# Reshaping a nanobody against a TypA/BipA domain protein

The surface this nanobody covers runs along the target's N-terminal strand, crosses a patch of hydrophobic and polar side chains, and reaches a loop and helix rich in acidic residues. The target is a TypA/BipA C-terminal domain-containing protein from rosids, possibly a single domain of it. Every structure and binding outcome here is computed rather than measured.

Target sequence: MIDSHEIGFQVAFEDGSSTSYAIASSQERGQMFIGPGTEVYKGQIVGIHQRPGDLSLNVCKKKAATNVRSNKEQTVVLDTPLDYSLDDCIEYIQEDELVEVTPSSIRMCKNPKFAAAKKSR

Starting nanobody: QVQLAETGGGLVQPGGARTLSCAASESISRFMSLGWYRQAPGKPRELVAEITNGGSTKYGDSLKGRFTISRDNAANTVNLQMNNLAPEDTALYYCNAKVIRGRILYDYWGQGTQVTVSS

The predicted pose of the binder on its target:
């Protein structure tokens, strides 16, 4: 028996270092490719979006300073990021996306040329 | 197309243990996640356990730490160790695999294996 549905990617809105606060929120929308403290750049694909279409979001956002503390925030467990290979990246990406390979990392991102020429959600 | 085959079901005494195994027709190293669900008569299907490609696990609230999911990439299987079984664990247990190709998430399901805990 097979069920299926359309998905998209979560895409980093800006350069920076991901935060536990942002990842805790982002992982509710789909499985992440990154954990907290990961350097990311604008346009980097950082996770699965469980609904159709890509979602641009700020994985670098920090929790606002407050006087209120919650045990629920202290008990939130962050998921282990999805492990992926170069072969996995090739299966995941479309024409408007790239795989970046360095000696130390494999990352996926939106192609800036397609983003500049075609603006979609 | 991914095919999933469950084994290990059957009749078990209360307090007993049982391991369910699910063999996949393709390498599980590229699946986004693998899991077990169960459905008792007259009840909705519920999550038992899920394990992601990265090794993260999630368990259903009603299991009270009695069940453990693991994956064995060499054997191409996902296993569910069930301990201290009780009559309320009687159900049809389904293997599930989630696979991404392009922009589509596919959910594959096995036919299920019956576990019956005698009262």
């Amino acid at each position: 028996m097979i069920d299926s549905h359309e998905i998209g990617f979560q895409v980093a809105f800006e350069d920076g270092s991901s935060t536990s606060y942002a990842i805790a929120s982002s992982q509710e929308r789909g499985q992440m490719f990154i954990g907290p403290g990961t350097e990311v750049y604008k346009g980097q694909i950082v996770g699965i979006h469980q609904r159709p279409g890509d979602l641009s979001l700020n994985v670098c956002k920090k929790k606002a300073a407050t006087n209120v503390r919650s045990n629920k925030e202290q008990t939130v467990v962050l998921d282990t990021p999805l492990d992926y290979s170069l072969d996995d990246c090739i299966e995941y990406i479309q024409e408007d996306e790239l795989v970046e390979v360095t000696p130390s990392s494999i990352r996926m991102c939106k192609n800036p040329k397609f983003a500049a020429a075609k603006k979609s959600r | 197309q991914v095919q999933l085959a469950e084994t290990g079901g059957g009749l078990v005494q209360p307090g007993g243990a049982r391991t369910l195994s699910c063999a996949a027709s393709e390498s599980i190293s590229r699946f986004m996640s693998l899991g077990w669900y169960r459905q008792a008569p007259g009840k909705p299907r519920e999550l038992v356990a899920e394990i992601t490609n990265g090794g993260s696990t999630k368990y259903g609230d009603s299991l009270k730490g009695r069940f453990t999911i693991s994956r064995d990439n060499a054997a191409n299987t996902v296993n569910l160790q069930m301990n201290n079984l009780a009559p309320e664990d009687t159900a049809l247990y389904y293997c599930n695999a989630k696979v991404i190709r392009g922009r589509i998430l596919y959910d594959y399901w096995g036919q299920g294996t019956q576990v019956t805990v005698s009262s």

Numbering is sequential along each chain and follows no antibody scheme. At the start, the binder's CDR3 and framework Trp109 pair backbone to backbone with target Met1, Asp3, His5 and Ile7. CDR1 meets target Gln31, Leu82 and Glu91, while CDR2 reaches target Asp83. Each mutant is made from, and compared with, the best design so far, called the parent.

## 1. G54D and Y106S

From what the model says, G54D with Y106S likely diminishes binding. In CDR2, Asp54 puts a negative charge beside target Asp83. In CDR3, Ser106 hydrogen-bonds to target Ser4, where the tyrosine used to pack. Repulsion or lost packing could be responsible, but the pair cannot separate them. Both swaps are dropped.

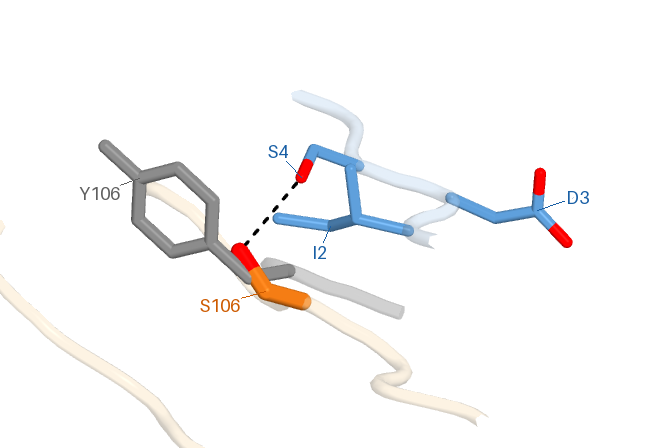
Y106S beside target Ile2, Asp3 and Ser4, with the old side chain gray, the new one orange and target residues blue. Throughout, dashed lines are the polar contacts of just the one model drawn; the text follows the consensus of the predictions, so the two can differ.

## 2. R30K

Mutant R30K has a predicted affinity similar to the parent's. Arg30 in CDR1 forms a salt bridge with target Glu91, whereas lysine only grazes target Asp88. That bridge seems dispensable, at least while the positive charge remains. The parent keeps arginine.

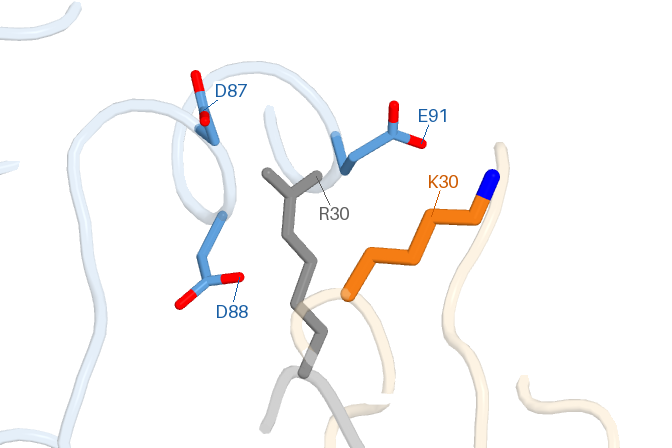
R30K near target Asp87, Asp88 and Glu91.

## 3. L105Q

The L105Q swap is predicted to boost affinity. This CDR3 residue keeps its backbone bond and packing with target His5, but trades packing on target Ile7 for a hydrogen bond to target Gln50. Binder Thr52 also settles against target Leu82. An amide plausibly suits this partly polar spot, and the mutant becomes the parent.

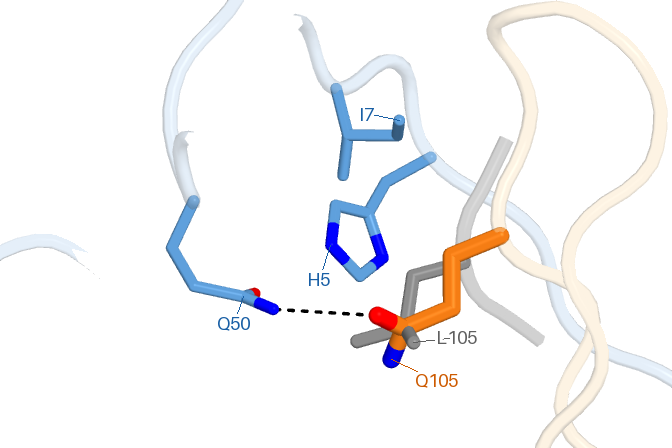
L105Q with target His5, Ile7 and Gln50.

## 4. Y108M

The model says Y108M leaves the interface about as strong as before. Either side chain, at the end of CDR3, rests against target Ile2, suggesting that this hydrophobic contact needs no aromatic ring. Tyr108 stays.

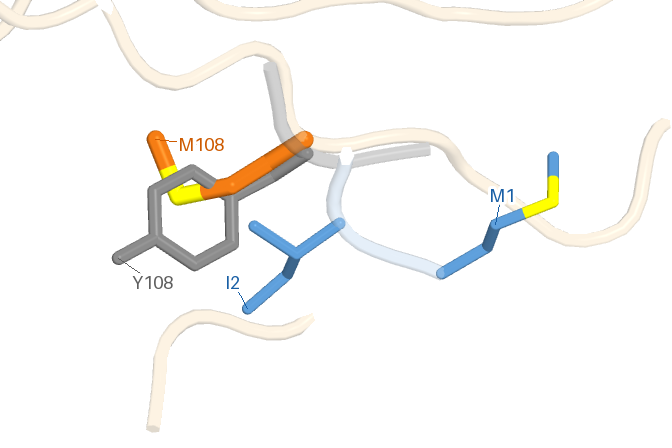
Y108M beside target Met1 and Ile2.

## 5. G102L

In the predictions, G102L appears neutral. This CDR3 position bonds backbone to backbone with target Glu91, which leucine does too without adding a steady side-chain contact. The parent keeps glycine.

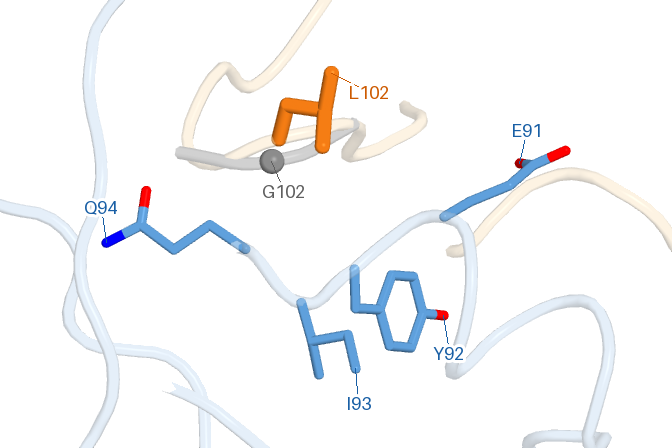
G102L near target Glu91, Tyr92, Ile93 and Gln94.

## 6. I100Y and D107H

In modelled binding, the mutant with I100Y and D107H is impaired. In CDR3, Tyr100 preserves the packing on target Ile7, Ile48 and Tyr92 and adds hydrogen bonds to target Gln31 and Gln50. His107 holds the backbone bond to target Asp3 but no longer packs against it. Extra hydrogen bonds do not guarantee a gain. Either swap could be at fault, and neither is kept.

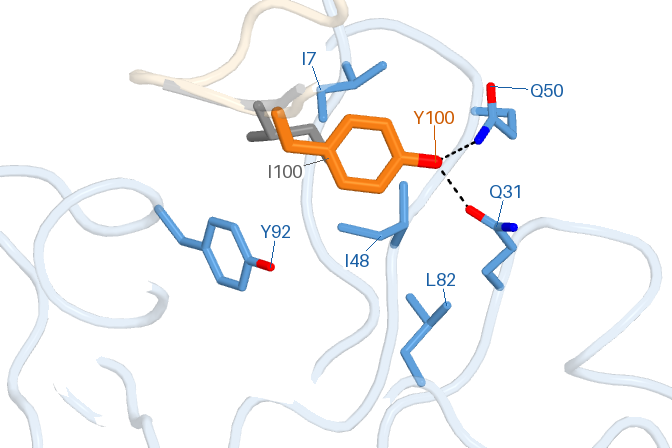
I100Y among target Ile7, Gln31, Ile48, Gln50 and Tyr92.

## 7. V99L

According to the model, V99L likely has little effect on binding. Neither side chain at this CDR3 position touches the target consistently, which fits the outcome. Val99 remains.

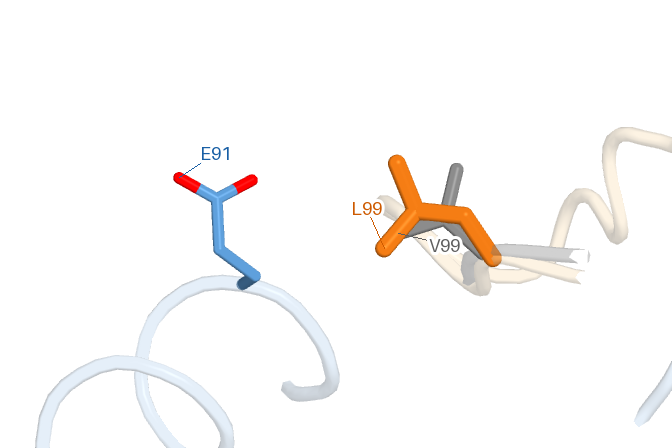
V99L shown with target Glu91.

## 8. R103H

Mutant R103H has a higher predicted affinity than the parent. Arg103 in CDR3 makes salt bridges with target Asp54 and Glu97, but lies near the positive target Lys110. Histidine retains the backbone bond to target Ile7 and the packing on target Phe9 and Gln94, and it both packs against and hydrogen-bonds to target Glu97. A mostly neutral polar ring may fit these mixed charges better.

Elsewhere, binder Gly102 gains a backbone bond to target Tyr92, while some contacts lapse, including binder Gln105's bond to target Gln50. His103 is carried forward.

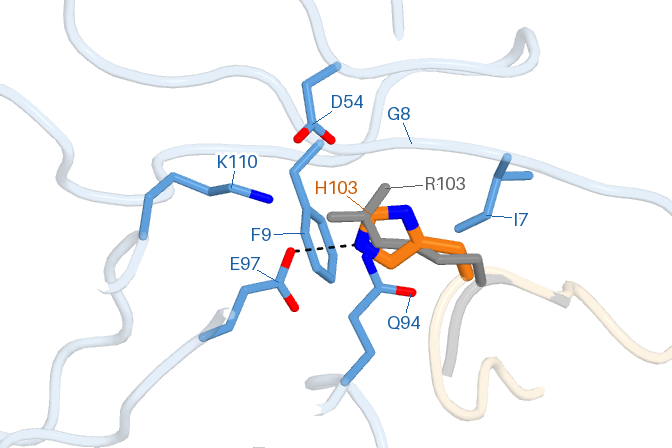
R103H among target Phe9, Asp54, Gln94, Glu97 and Lys110.

## 9. Q105Y

The Q105Y swap is predicted to compromise affinity. Tyrosine maintains the contacts with target His5, adds packing on target Ile7 and hydrogen-bonds to target Gln31. These contacts do not explain the loss, though the ring may be too bulky here. Gln105 stays.

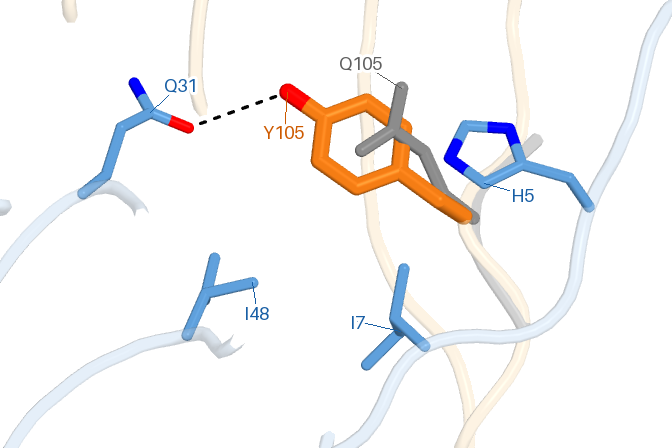
Q105Y with target His5, Ile7, Gln31 and Ile48.

## 10. M32F

The model says M32F strengthens the interface. In this parent, CDR1's Met32 packs only against target Leu82, while phenylalanine also reaches target Gln31 and Ile48. Binder Ile100 and Gln105 gain packing on target Ile48 and Ile7, respectively. The rigid ring probably fills this largely hydrophobic patch more completely, and Phe32 joins the parent.

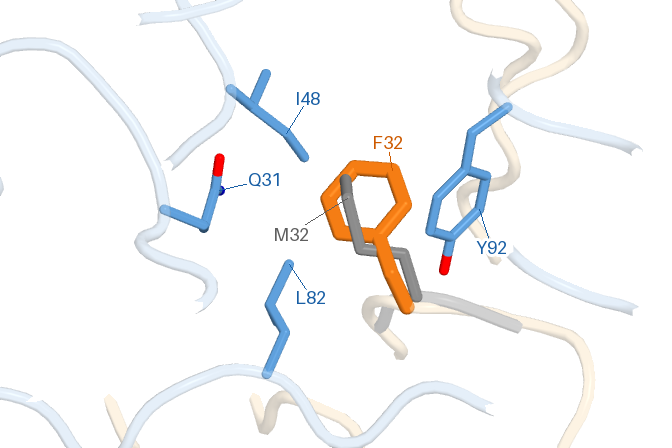
M32F among target Gln31, Ile48, Leu82 and Tyr92.

## 11. D107E

In the predictions, D107E appears to compromise binding. The charge and the backbone bond to target Asp3 are unchanged, though binder Ile104 loses its packing on target His5. The contacts offer no clear reason why a slightly longer side chain should hurt. Asp107 is retained.

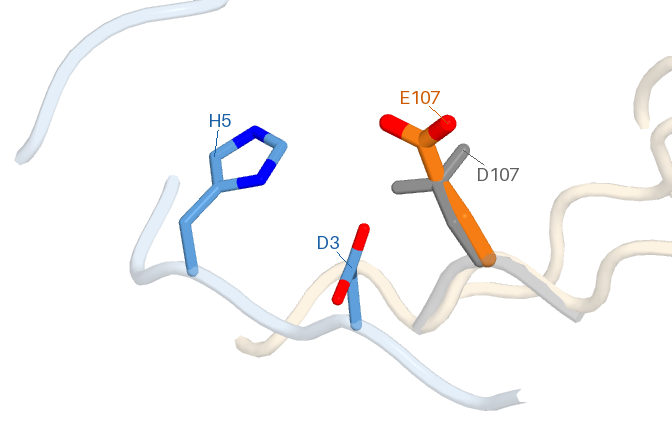
D107E beside target Asp3 and His5.

## 12. I100L and R101N

In computed binding, the mutant with I100L and R101N is improved. Leu100 lies against target Ile7, Ile48 and Tyr92, as isoleucine does. Its CDR3 neighbor Asn101 gives up arginine's salt bridge to target Glu91 and only brushes the surface. Meanwhile, Gly54 and Ser56 in CDR2 gain hydrogen bonds to target Thr80, so the binder may be seated a little differently. Neither swap can be credited alone, and both are carried forward.

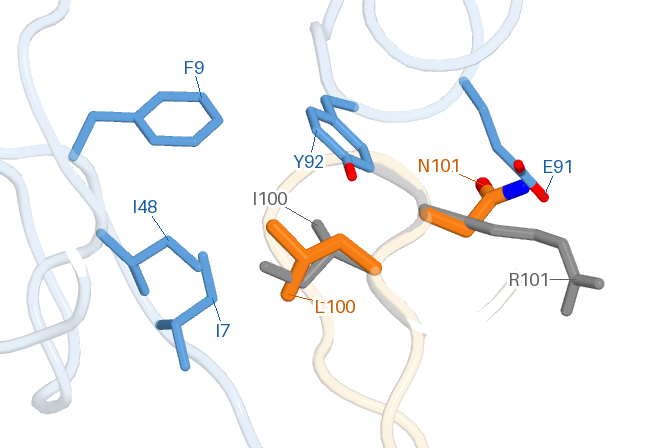
I100L and R101N with target Ile7, Phe9, Ile48, Glu91 and Tyr92.

## 13. Q105L

From what the model says, Q105L likely diminishes binding. In the current parent, Gln105 again hydrogen-bonds to target Gln50, which leucine's side chain cannot do. CDR2 also loses contacts with target Asp79 and Thr80. This reversal agrees with mutant 3, and glutamine stays.

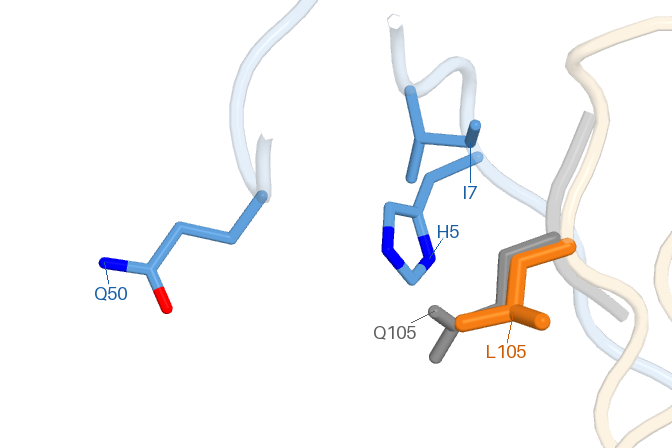
Q105L with target His5, Ile7 and Gln50.

## 14. H103R

Mutant H103R has a far lower predicted affinity than the parent. Arginine recovers its salt bridges with target Asp54 and Glu97, but again approaches target Lys110, and CDR2 loses hydrogen bonds to target Thr80. The salt bridges apparently cannot repay those costs. The parent keeps histidine.

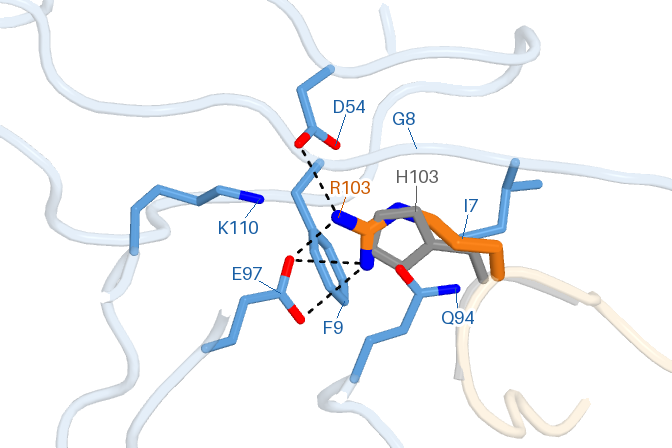
H103R among target Phe9, Asp54, Gln94, Glu97 and Lys110.

## 15. Q105W

The Q105W swap is predicted to compromise affinity severely. Tryptophan adds packing on target Ile7 but forfeits the bond to target Gln50, while CDR2 sheds contacts with target Asp79, Thr80 and Asp83. Taken with leucine and tyrosine, this suggests that the site prefers a side chain both slim and polar. The swap is discarded.

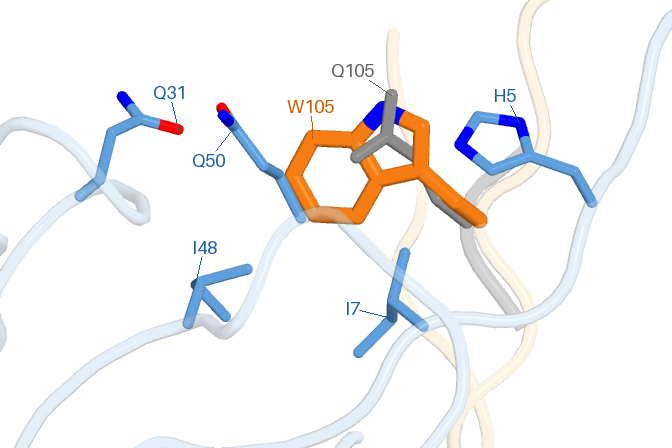
Q105W among target His5, Ile7, Gln31, Ile48 and Gln50.

## 16. G55N

The model says G55N leaves the strength of the interface about the same. Glycine and asparagine alike only skim target Thr80 from CDR2. Binder Ser56 loses some hydrogen bonding to that threonine at no evident cost. Gly55 remains.

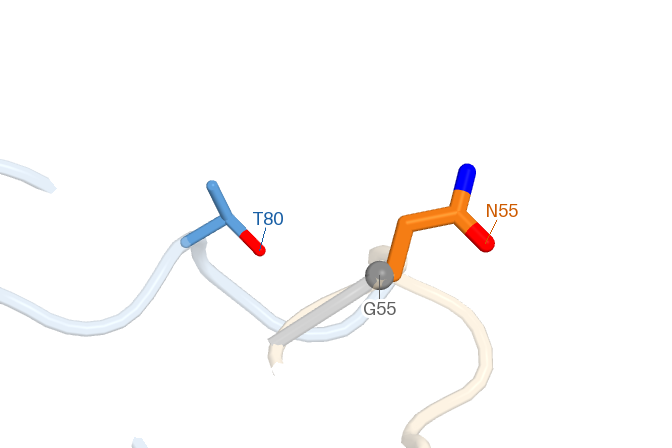
G55N near target Thr80.

## 17. N53G and N101L

In the predictions, N53G with N101L appears to compromise binding greatly. Gly53 in CDR2 lacks asparagine's packing on target Asp83 and its hydrogen bond to that residue's backbone, and neighboring bonds to target Thr80 disappear too. Binder Leu101 gains packing on target Glu91, placing a greasy group beside a charge. A loosened CDR2 is a plausible cause, but either swap may contribute. Both are dropped.

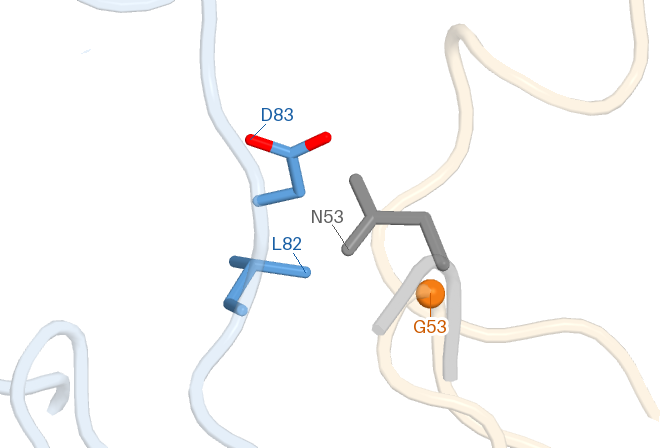
N53G beside target Leu82 and Asp83.

## 18. S56G and L100Y

In modelled binding, the mutant with S56G and L100Y is badly impaired. Binder Gly56 loses serine's packing on target Asp79 and its hydrogen bonds to target Thr80. Binder Tyr100 meets the same target residues as leucine, while binder Asn53 and Gln105 lose their bonds to target Asp83 and Gln50. As in mutant 6, Tyr100 comes with another swap, so its own effect is uncertain. The parent stands.

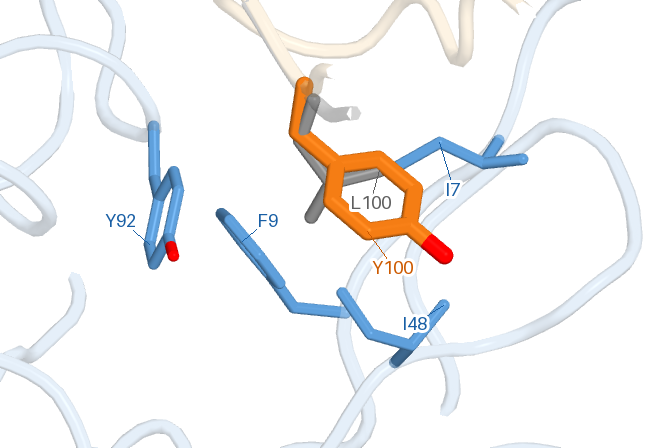
L100Y among target Ile7, Phe9, Ile48 and Tyr92.

## 19. H103V

According to the model, H103V likely diminishes binding sharply. Valine keeps the backbone bond to target Ile7 and rests on target Glu6 and Gln94, but no longer reaches target Phe9 or Glu97. CDR2 again loses bonds to target Thr80. Merely lacking arginine's charge therefore seems insufficient, and histidine's ring and hydrogen bond probably matter. His103 stays.

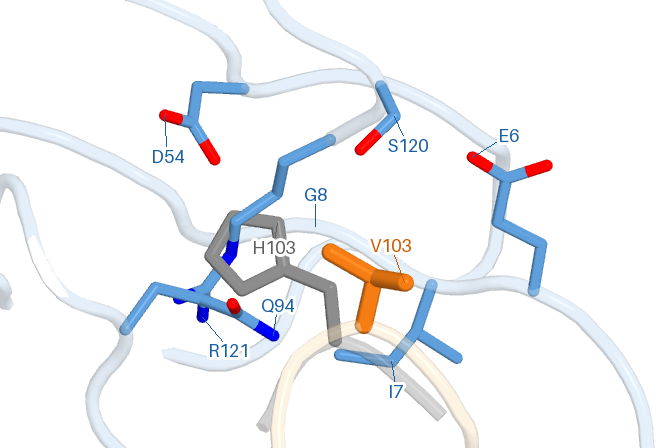
H103V near target Glu6, Ile7, Gly8, Asp54 and Gln94.

## The resulting design

The best design is mutant 12, which carries M32F, I100L, R101N, R103H and L105Q. It is predicted to bind far better than the starting nanobody, and its interface is modelled with confidence.

Final nanobody: QVQLAETGGGLVQPGGARTLSCAASESISRFFSLGWYRQAPGKPRELVAEITNGGSTKYGDSLKGRFTISRDNAANTVNLQMNNLAPEDTALYYCNAKVLNGHIQYDYWGQGTQVTVSS

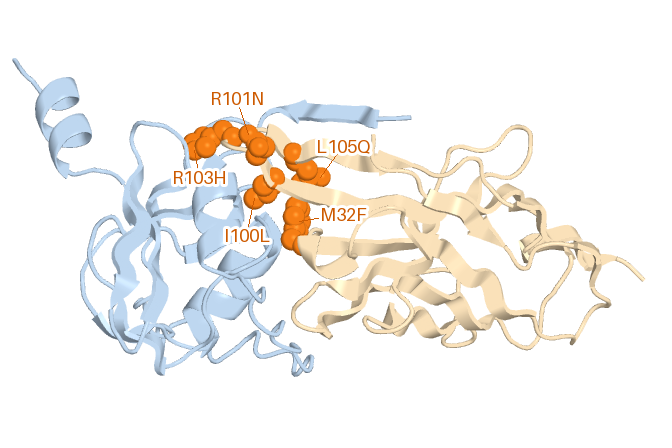
The whole final complex, with the target pale blue, the binder pale orange and side chains that differ from the start as orange spheres.

## What this target wants from a binder

The predictions favor a binder whose residues 103, 105, 107 and 109 pair through their backbones with the target's N-terminal strand. Side chains along that stretch still matter. Position 103 does best with histidine, a polar ring that reaches target Phe9 and Glu97. Position 105 prefers glutamine's slim amide near target Gln50, and position 107 prefers aspartate to glutamate.

Over the patch formed by target Ile7, Ile48, Leu82 and Tyr92, the favored design has an aromatic ring at binder position 32 and a branched aliphatic side chain at 100. In CDR2, the small polar Asn53 and Ser56, with the Gly54 backbone, hold the target loop from Asp79 to Asp83, although none is tested alone. Binder positions 30, 55, 99, 102 and 108 tolerate the swaps tried without predicted gain.

The predictions disfavor arginine or valine at 103, and leucine or large aromatics at 105. With less certainty, because the evidence comes from paired swaps, they also argue against tyrosine at 100, an acid at 54 beside target Asp83, and trimming 53 or 56 to glycine.